Designing a minibinder against an Actinomycetes response regulator

The target is a DNA-binding response regulator from Actinomycetes, or possibly one domain of it.

Target sequence: MSRLLVVEDDPDISLALKLLFSRSGYEVHHARDGRAGLRDAYAEHPDLIVLDVGLPEMDGWQVLERLRDISDVPVLVLTAHGQETDKVRGLRSGADDYLTKPFANAELLARVEALLRRSTSSTSWAAQVYDDGVLHLDPTSRRVFVEGTEVRLTPTEFRLLNTLVRHAGAVLSPNQLLSQAWDDPTGIGQERVKFAVLRLRRKLGWTDPDESPVESVRGFGYRYRRPTTAANAPGGGAGAGPAGTD

Starting binder sequence: SLSEYFAEIRKELGNMVPPDVQAKLSMYMRGIMAAKALGDEKSFAILKERLPEFVEKVKEELKQ

The two are predicted to dock like this:
């Protein structure tokens, strides 16, 4: 039974969310403000946090930033309608996904389910260790190392990186990345990909655009380029990169 | 029925409800339906009482 933490100050909305999630088989814990939300994120060990950023005393974005200091737990942010700067700020602050109000219950539940699936499921293509001498990525343990140093990624960031390296050398469109890393076939909200790539690059130490193995291909998407100096490739005419990972 | 009750509320408020009000109305209605489905009589009663109070507040604000 998955445990959800709902951070929401309105008691009626909080009760309604609790009822909706309980009906779907979730165990629900509620925090009425950001301080309680931070405390309970540590104490209750939730599998996912639903965060309404309209909190009265503490900026909900500050809550998210502090959550990321202590946890990689999936965070779904609920934002007000038409708040484009809030979407950008939330994604920069480490939210895994967002949902604007008003939303359909089916949409809320689908995003929660997808986020929980990212944390626990492995797909057949996601099970194999990837190692090119610079990047080591183990899908079973969800551990990532860059030149031997472990890097902490959220479940979404890990799936994004794994998707890119599984298709090393190929350009993946934002829609392909949403489908495979976010489990979202709609193609809506492609900015999630851009900001996740920016966060991923920063965490991996790949902030120089000319040196980053995660390349932007303007107008087309993103590509992982296998480092040329990191592999002892045989001299016998084999293609560069890890494309032979069956 | 609850669907007739909710439809009456939507008719009373009309088409000019701001998005944040629409979101909160939807949460009340969905919570009431979930409480009924769960057999949670206490939560059902709380939300069933709070919804008309919220509707009256909205109607007063819309008249301004």
């Amino acid at each position: 039974m998955s445990r959800l933490l709902v951070v929401e100050d309105d008691p009626d909305i909080s009760l309604a969310l609790k009822l909706l999630f309980s009906r779907s088989g979730y165990e629900v814990h509620h925090a009425r403000d950001g301080r309680a939300g931070l405390r309970d994120a540590y104490a209750e060990h939730p599998d996912l946090i639903v965060l309404d950023v309209g909190l009265p005393e503490m900026d909900g974005w500050q809550v998210l930033e502090r959550l990321r200091d202590i946890s990689d737990v999936p965070v779904l942010v609920l934002t007000a309608h038409g708040q484009e700067t809030d979407k950008v700020r939330g994604l920069r602050s480490g939210a895994d996904d967002y949902l604007t109000k008003p939303f359909a219950n089916a949409e809320l539940l689908a995003r929660v389910e997808a986020l929980l699936r990212r944390s626990t499921s492995s797909t057949s293509w996601a099970a194999q260790v990837y190692d090119d001498g610079v990047l080591h990525l183990d899908p079973t343990s969800r551990r990532v190392f860059v030149e031997g140093t472990e890097v902490r990624l959220t479940p979404t960031e890990f799936r994004l990186l794994n998707t890119l390296v599984r298709h090393a050398g190929a350009v993946l469109s934002p829609n392909q990345l949403l489908s495979q890393a976010w489990d979202d076939p709609t193609g809506i909200g492609q900015e999630r990909v851009k900001f996740a790539v920016l966060r991923l690059r920063r965490k991996l130490g790949w902030t120089d655009p000319d040196e980053s193995p995660v390349e932007s291909v303007r107008g087309f998407g993103y590509r992982y380029r296998r480092p040329t100096t990191a592999a002892n490739a045989p001299g016998g005419g084999a293609g560069a990169g890890p494309a032979g990972t069956d | 029925s609850l669907s007739e009750y909710f439809a009456e509320i939507r008719k009373e408020l009309g088409n000019m409800v701001p998005p944040d009000v629409q979101a909160k109305l939807s949460m009340y209605m969905r919570g009431i339906m979930a409480a009924k489905a769960l057999g949670d009589e206490k939560s059902f009663a709380i939300l069933k009482e709070r919804l008309p109070e919220f509707v009256e507040k909205v109607k007063e604000e819309l008249k301004q």

Every structure and outcome here is computed rather than measured, with each effect judged by comparing predicted interfaces.

What happens if the starting binder takes two mutations, A to P at position 23 and K to A at position 24? Computed binding goes down sharply. In the starting design, binder A23 rests against target P102, while binder K24 forms a salt bridge with target D10 and lies along I13. The model cannot place the mutant reliably. Alanine gives up the charge pairing and proline tends to disrupt a helix, so either could be responsible.

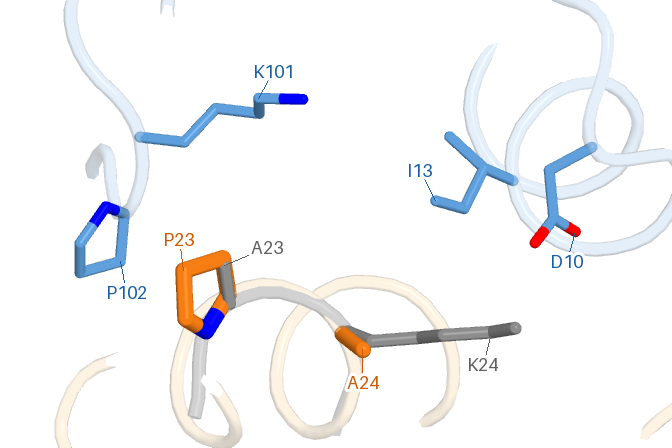
A23P and K24A are laid onto the earlier pose near target D10, I13 and P102, with old side chains gray, new ones orange and target residues blue. The close-ups each come from a single predicted structure, whose polar contacts are dashed; the text goes by what most predictions agree on, which may be fewer bonds.

How does the starting design respond to K to Q at position 24 with R to L at position 50? The predicted effect is strongly negative, and no dependable binding pose emerges. Binder R50, on the third helix, normally forms a salt bridge with target D12, as K24 does with D10. Both replacements are neutral, so the binder probably loses much of its attraction to this acidic patch, though the two losses cannot be separated.

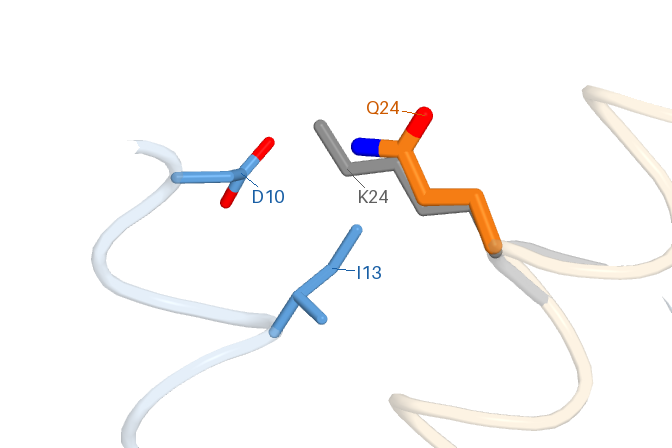
K24Q is laid onto the earlier pose beside target D10 and I13.

What about P to L at position 19 together with A to G at position 37? Predicted affinity increases, and this design becomes the current lead, with both mutations carried forward. Binder P19 touched target H81, whereas the leucine has no consistent partner in this prediction. Binder A37 lay against target R23, which the glycine only grazes. The contacts do not explain the gain, and neither mutation can be credited alone.

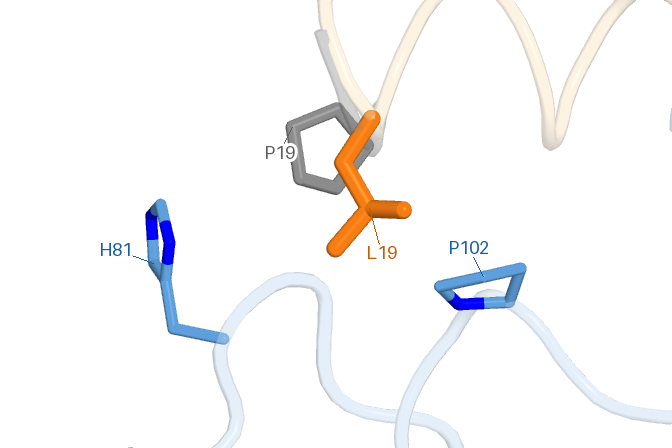
P19L is shown near target H81 and P102.

How does the current lead fare with K to M at position 24 and M to R at position 33? By the model, it is far less likely to bind, and its placement becomes uncertain. Methionine can mimic the greasy stem of lysine against target I13 but cannot pair with D10. Binder M33 only brushed target R23, and an arginine there might repel it. Every replacement of K24 so far goes with a large drop, although always alongside another mutation.

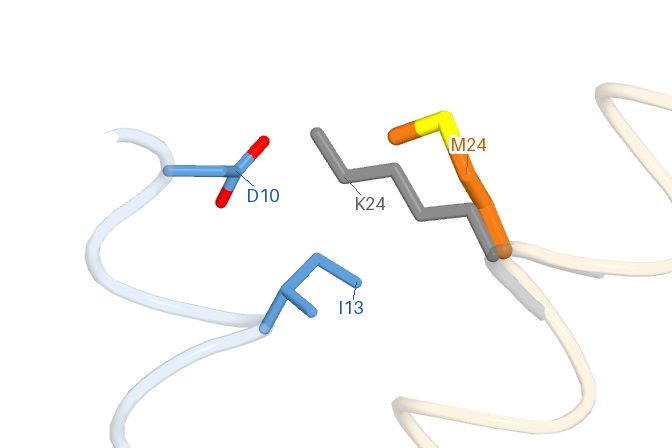
K24M is laid onto the earlier pose next to target D10 and I13.

What does a single mutation, A to E at position 34, do? Computed binding falls steeply. Binder A34, on the second helix, sits against target L19 and L20. The glutamate keeps those contacts and adds a salt bridge to target R23. A likely explanation is that putting a larger, charged group against two leucines costs more than the new pairing returns, so an added contact need not be an improvement.

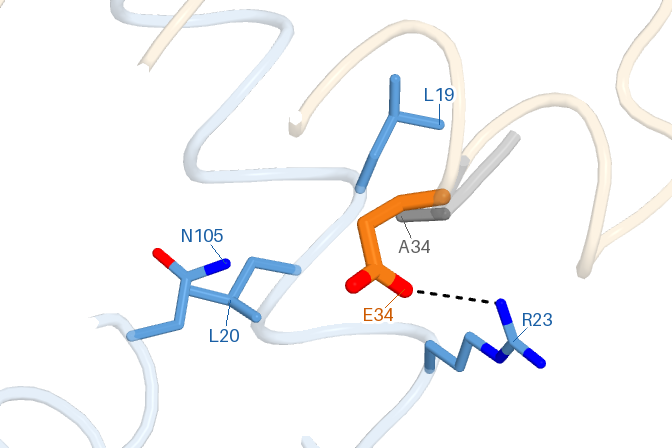
A34E is shown among target L19, L20, R23 and N105.

And L to F at position 47? Predicted affinity decreases greatly, leaving no trustworthy model of the complex. In the current lead, binder L47 reaches from the third helix to target D12 and L15. Phenylalanine is also hydrophobic, but its broad, rigid ring may not fit the space that leucine fills.

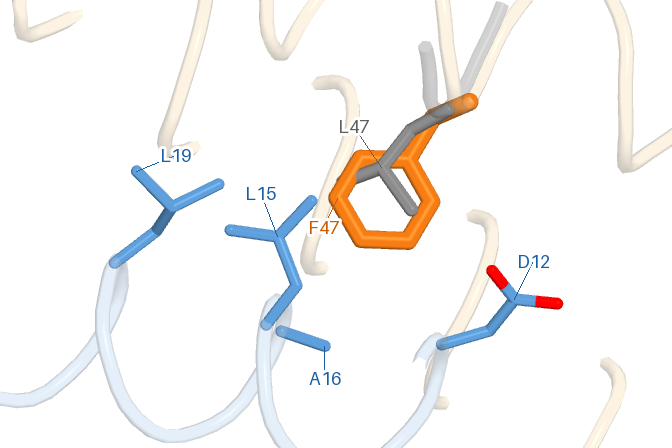
L47F is shown with target D12, L15, A16 and L19.

What follows from A to F at position 34? The predicted effect is again large and negative. The alanine's snug contact with target L19 and L20 gives way to an arrangement the model cannot resolve. Since a charged and a hydrophobic replacement both fare badly, the shared problem is probably size: the binder's helix seems to pass too close to the target for a big side chain.

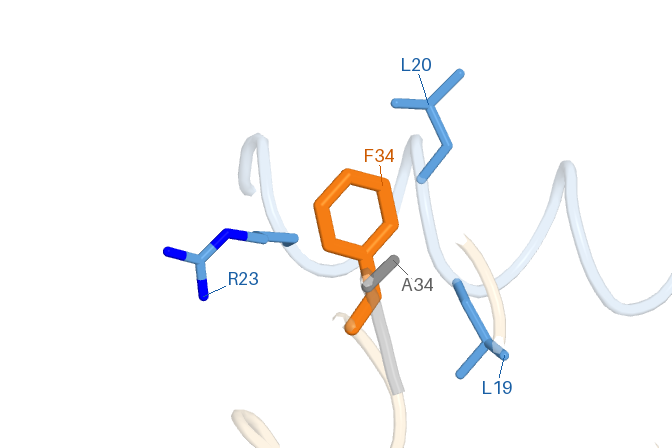
A34F is shown beside target L19, L20 and R23.

How do Y to L at position 28 and L to M at position 47 play out together? Computed binding goes down. Binder Y28 made a hydrogen bond to target D12, and leucine still touches that residue but has no hydroxyl to offer. Binder M47 keeps target L15 and trades D12 for A16. Elsewhere, binder K24 gains a salt bridge to D12, while binder D40 loses touch with target L19 and binder S43 with target L15. The missing hydrogen bond and the looser fit may both contribute.

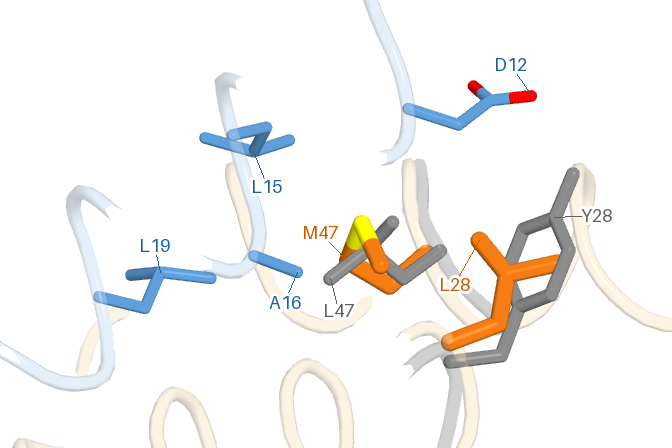
Y28L and L47M are shown with target D12, L15, A16 and L19.

What happens with I to Y at position 46? The model finds this design more likely to bind, so it becomes the current lead and Y46 is carried forward. Binder I46, on the third helix, contacted only target L15. Tyrosine preserves that contact and also reaches target D12, making a hydrogen bond. It seems to suit a spot where a leucine borders an aspartate, offering a ring to one and a hydroxyl to the other.

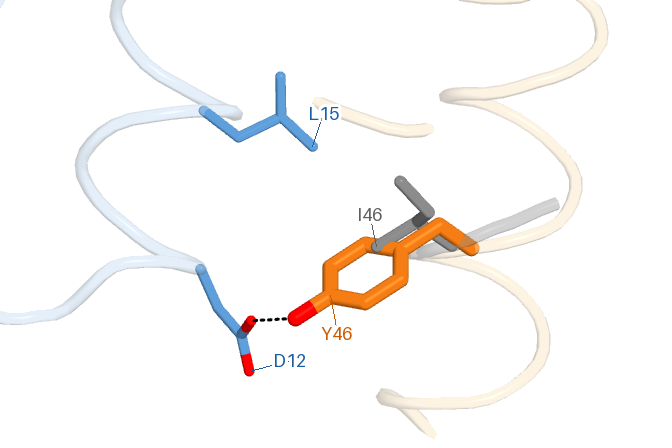
I46Y is shown next to target D12 and L15.

Now what if A to V at position 34 is combined with Y to F at position 46? Predicted affinity drops a long way, and the pose is no longer reliable. Phenylalanine lacks the hydroxyl that binder Y46 directs at target D12. Valine adds branched bulk where binder A34 meets target L19. Both explanations agree with earlier designs, but this pair cannot show which matters more.

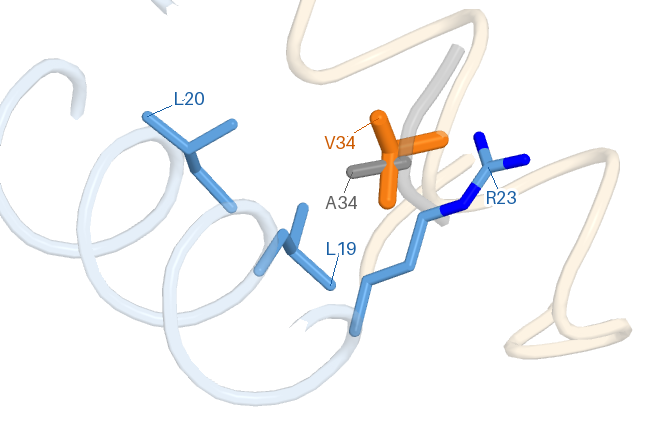
A34V is shown near target L19, L20 and R23.

What comes of L to Q at position 47 with R to L at position 50? The design is much less likely to bind, according to the model, which finds no convincing placement for it. Binder L47 covered target L15, and binder R50 paired with target D12. The mutations put a polar group by the leucine and a greasy one by the aspartate, plausibly a mismatch at both sites.

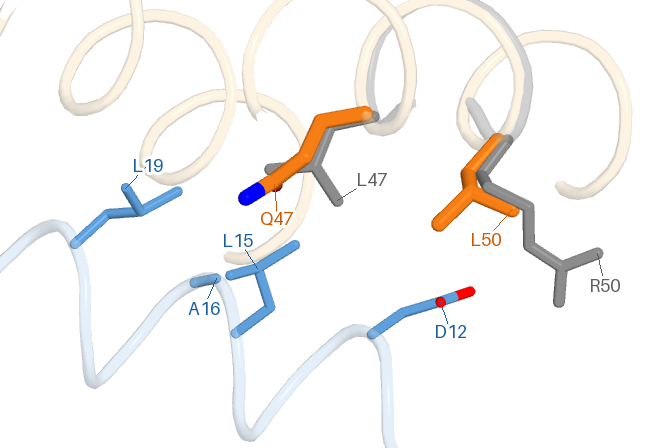
L47Q and R50L are laid onto the earlier pose near target D12, L15, A16 and L19.

What is the effect of S to N at position 26? Computed binding is essentially unchanged, and the current lead stays. Binder S26 has no regular partner on the target, and asparagine just skims target P102. A backbone hydrogen bond also appears between binder M33 and target R23, without evident benefit. Position 26 seems to lie at the fringe of the interface.

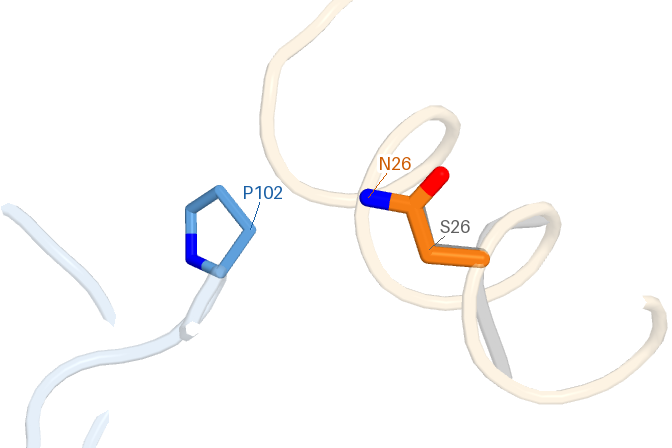
S26N is shown beside target P102.

How about A to E at position 35? The predicted effect is heavily negative, with the binder's position left in doubt. Like its neighbor A34, binder A35 lies against target L19. Glutamate probably brings too much bulk, or an unwelcome charge, to this close hydrophobic contact.

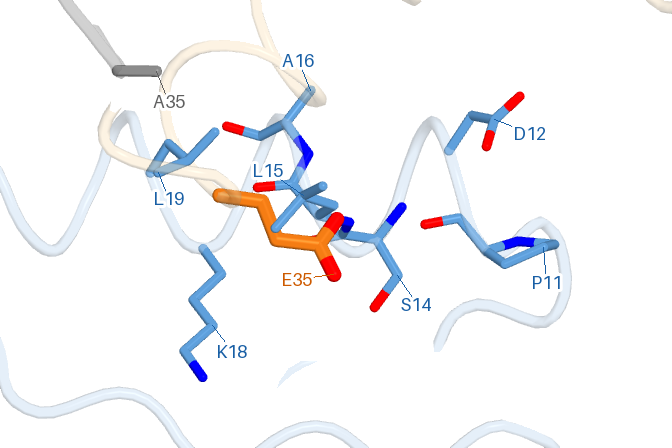
A35E is laid onto the earlier pose near target L15, A16, K18 and L19.

What does R to N at position 50 do by itself? Predicted affinity decreases sharply, and the model settles on no firm complex. Binder R50 both leans on target D12 and forms a salt bridge with it. Asparagine is polar, but short and uncharged. This single mutation shows that the prediction depends on R50, probably for its reach and positive charge, which also fits both designs with leucine here.

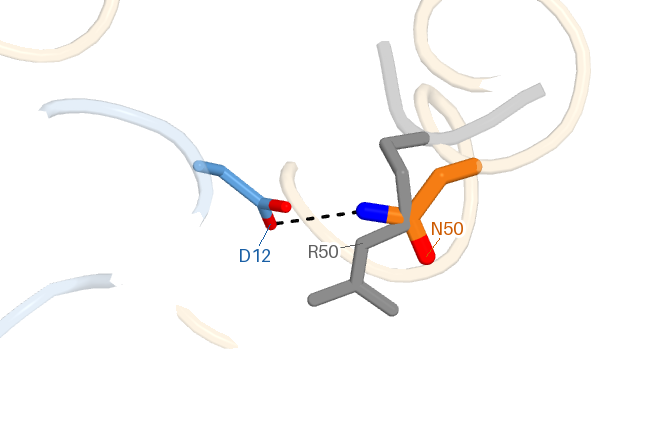
R50N is shown with target D12.

What if L to M at position 19 accompanies G to F at position 31? Computed binding plunges, and no credible pose remains. In the current lead, binder L19 contacts target H81, while binder G31 makes faint contact with target A16 and L19. A glycine that already reaches the target may leave no room for a ring. That makes crowding the likelier cause, although the methionine is not tested separately.

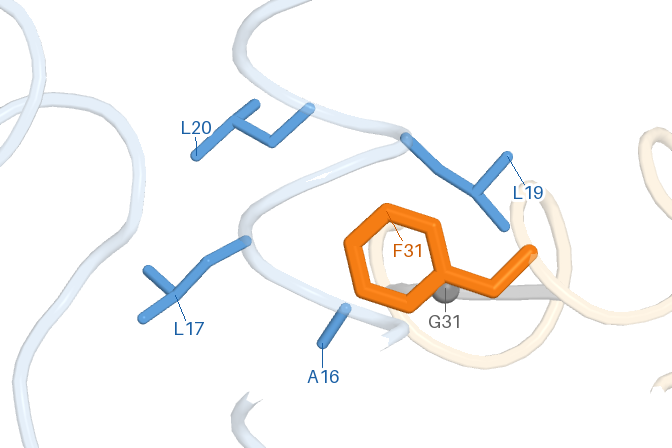
G31F is shown among target A16, L17, L19 and L20.

And what about R to I at position 30? The predicted effect is positive, making this the current lead. Binder R30, on the second helix, made hydrogen bonds to target N105 and the backbone of F103, and lay against A104 and N105. Isoleucine gives up the hydrogen bonds, stays against N105 and gains target L20. Extending the hydrophobic contact appears to be worth more than those polar bonds, perhaps because water competes for them.

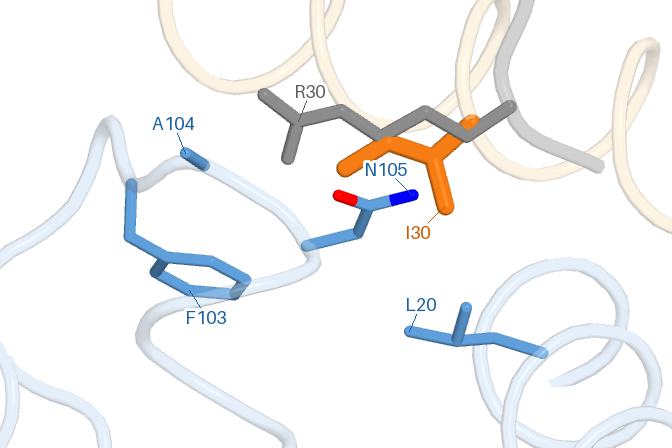
R30I is shown with target L20, F103, A104 and N105.

That design is the best overall. It carries P to L at position 19, A to G at position 37, I to Y at position 46 and R to I at position 30. Its predicted binding is far better than that of the starting design, and the model is confident in its interface.

Final binder sequence: SLSEYFAEIRKELGNMVPLDVQAKLSMYMIGIMAAKGLGDEKSFAYLKERLPEFVEKVKEELKQ

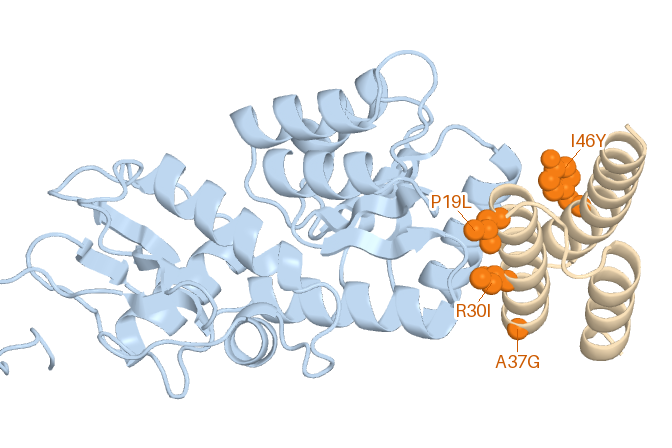
The whole final complex is shown with the target pale blue, the binder pale orange and the side chains that differ from the start as orange spheres.

So what does this target want from a binder? At its acidic patch, the predictions favor long, positive side chains and hydroxyl-bearing rings: binder K24 for target D10, and binder R50, Y46 and Y28 for target D12. Single mutations support R50 and Y46, while the evidence for K24 and Y28 comes from paired changes.

Along the target's hydrophobic helix, the predictions favor nonpolar side chains of matching size. Binder I30 meets target L20, binder L47 meets L15, and the small binder residues A34 and A35 sit against L19, with G31 close by. Binder M27, against target I13, L17 and F103, and binder L38, against target L19, S22 and R23, also carry the modelled interface, though neither is varied.

The predictions argue against removing the positive charges that face D10 and D12, putting a ring at binder position 47, or bringing bulk or charge to positions 34 and 35, and probably bulk to 31, even when doing so adds a salt bridge.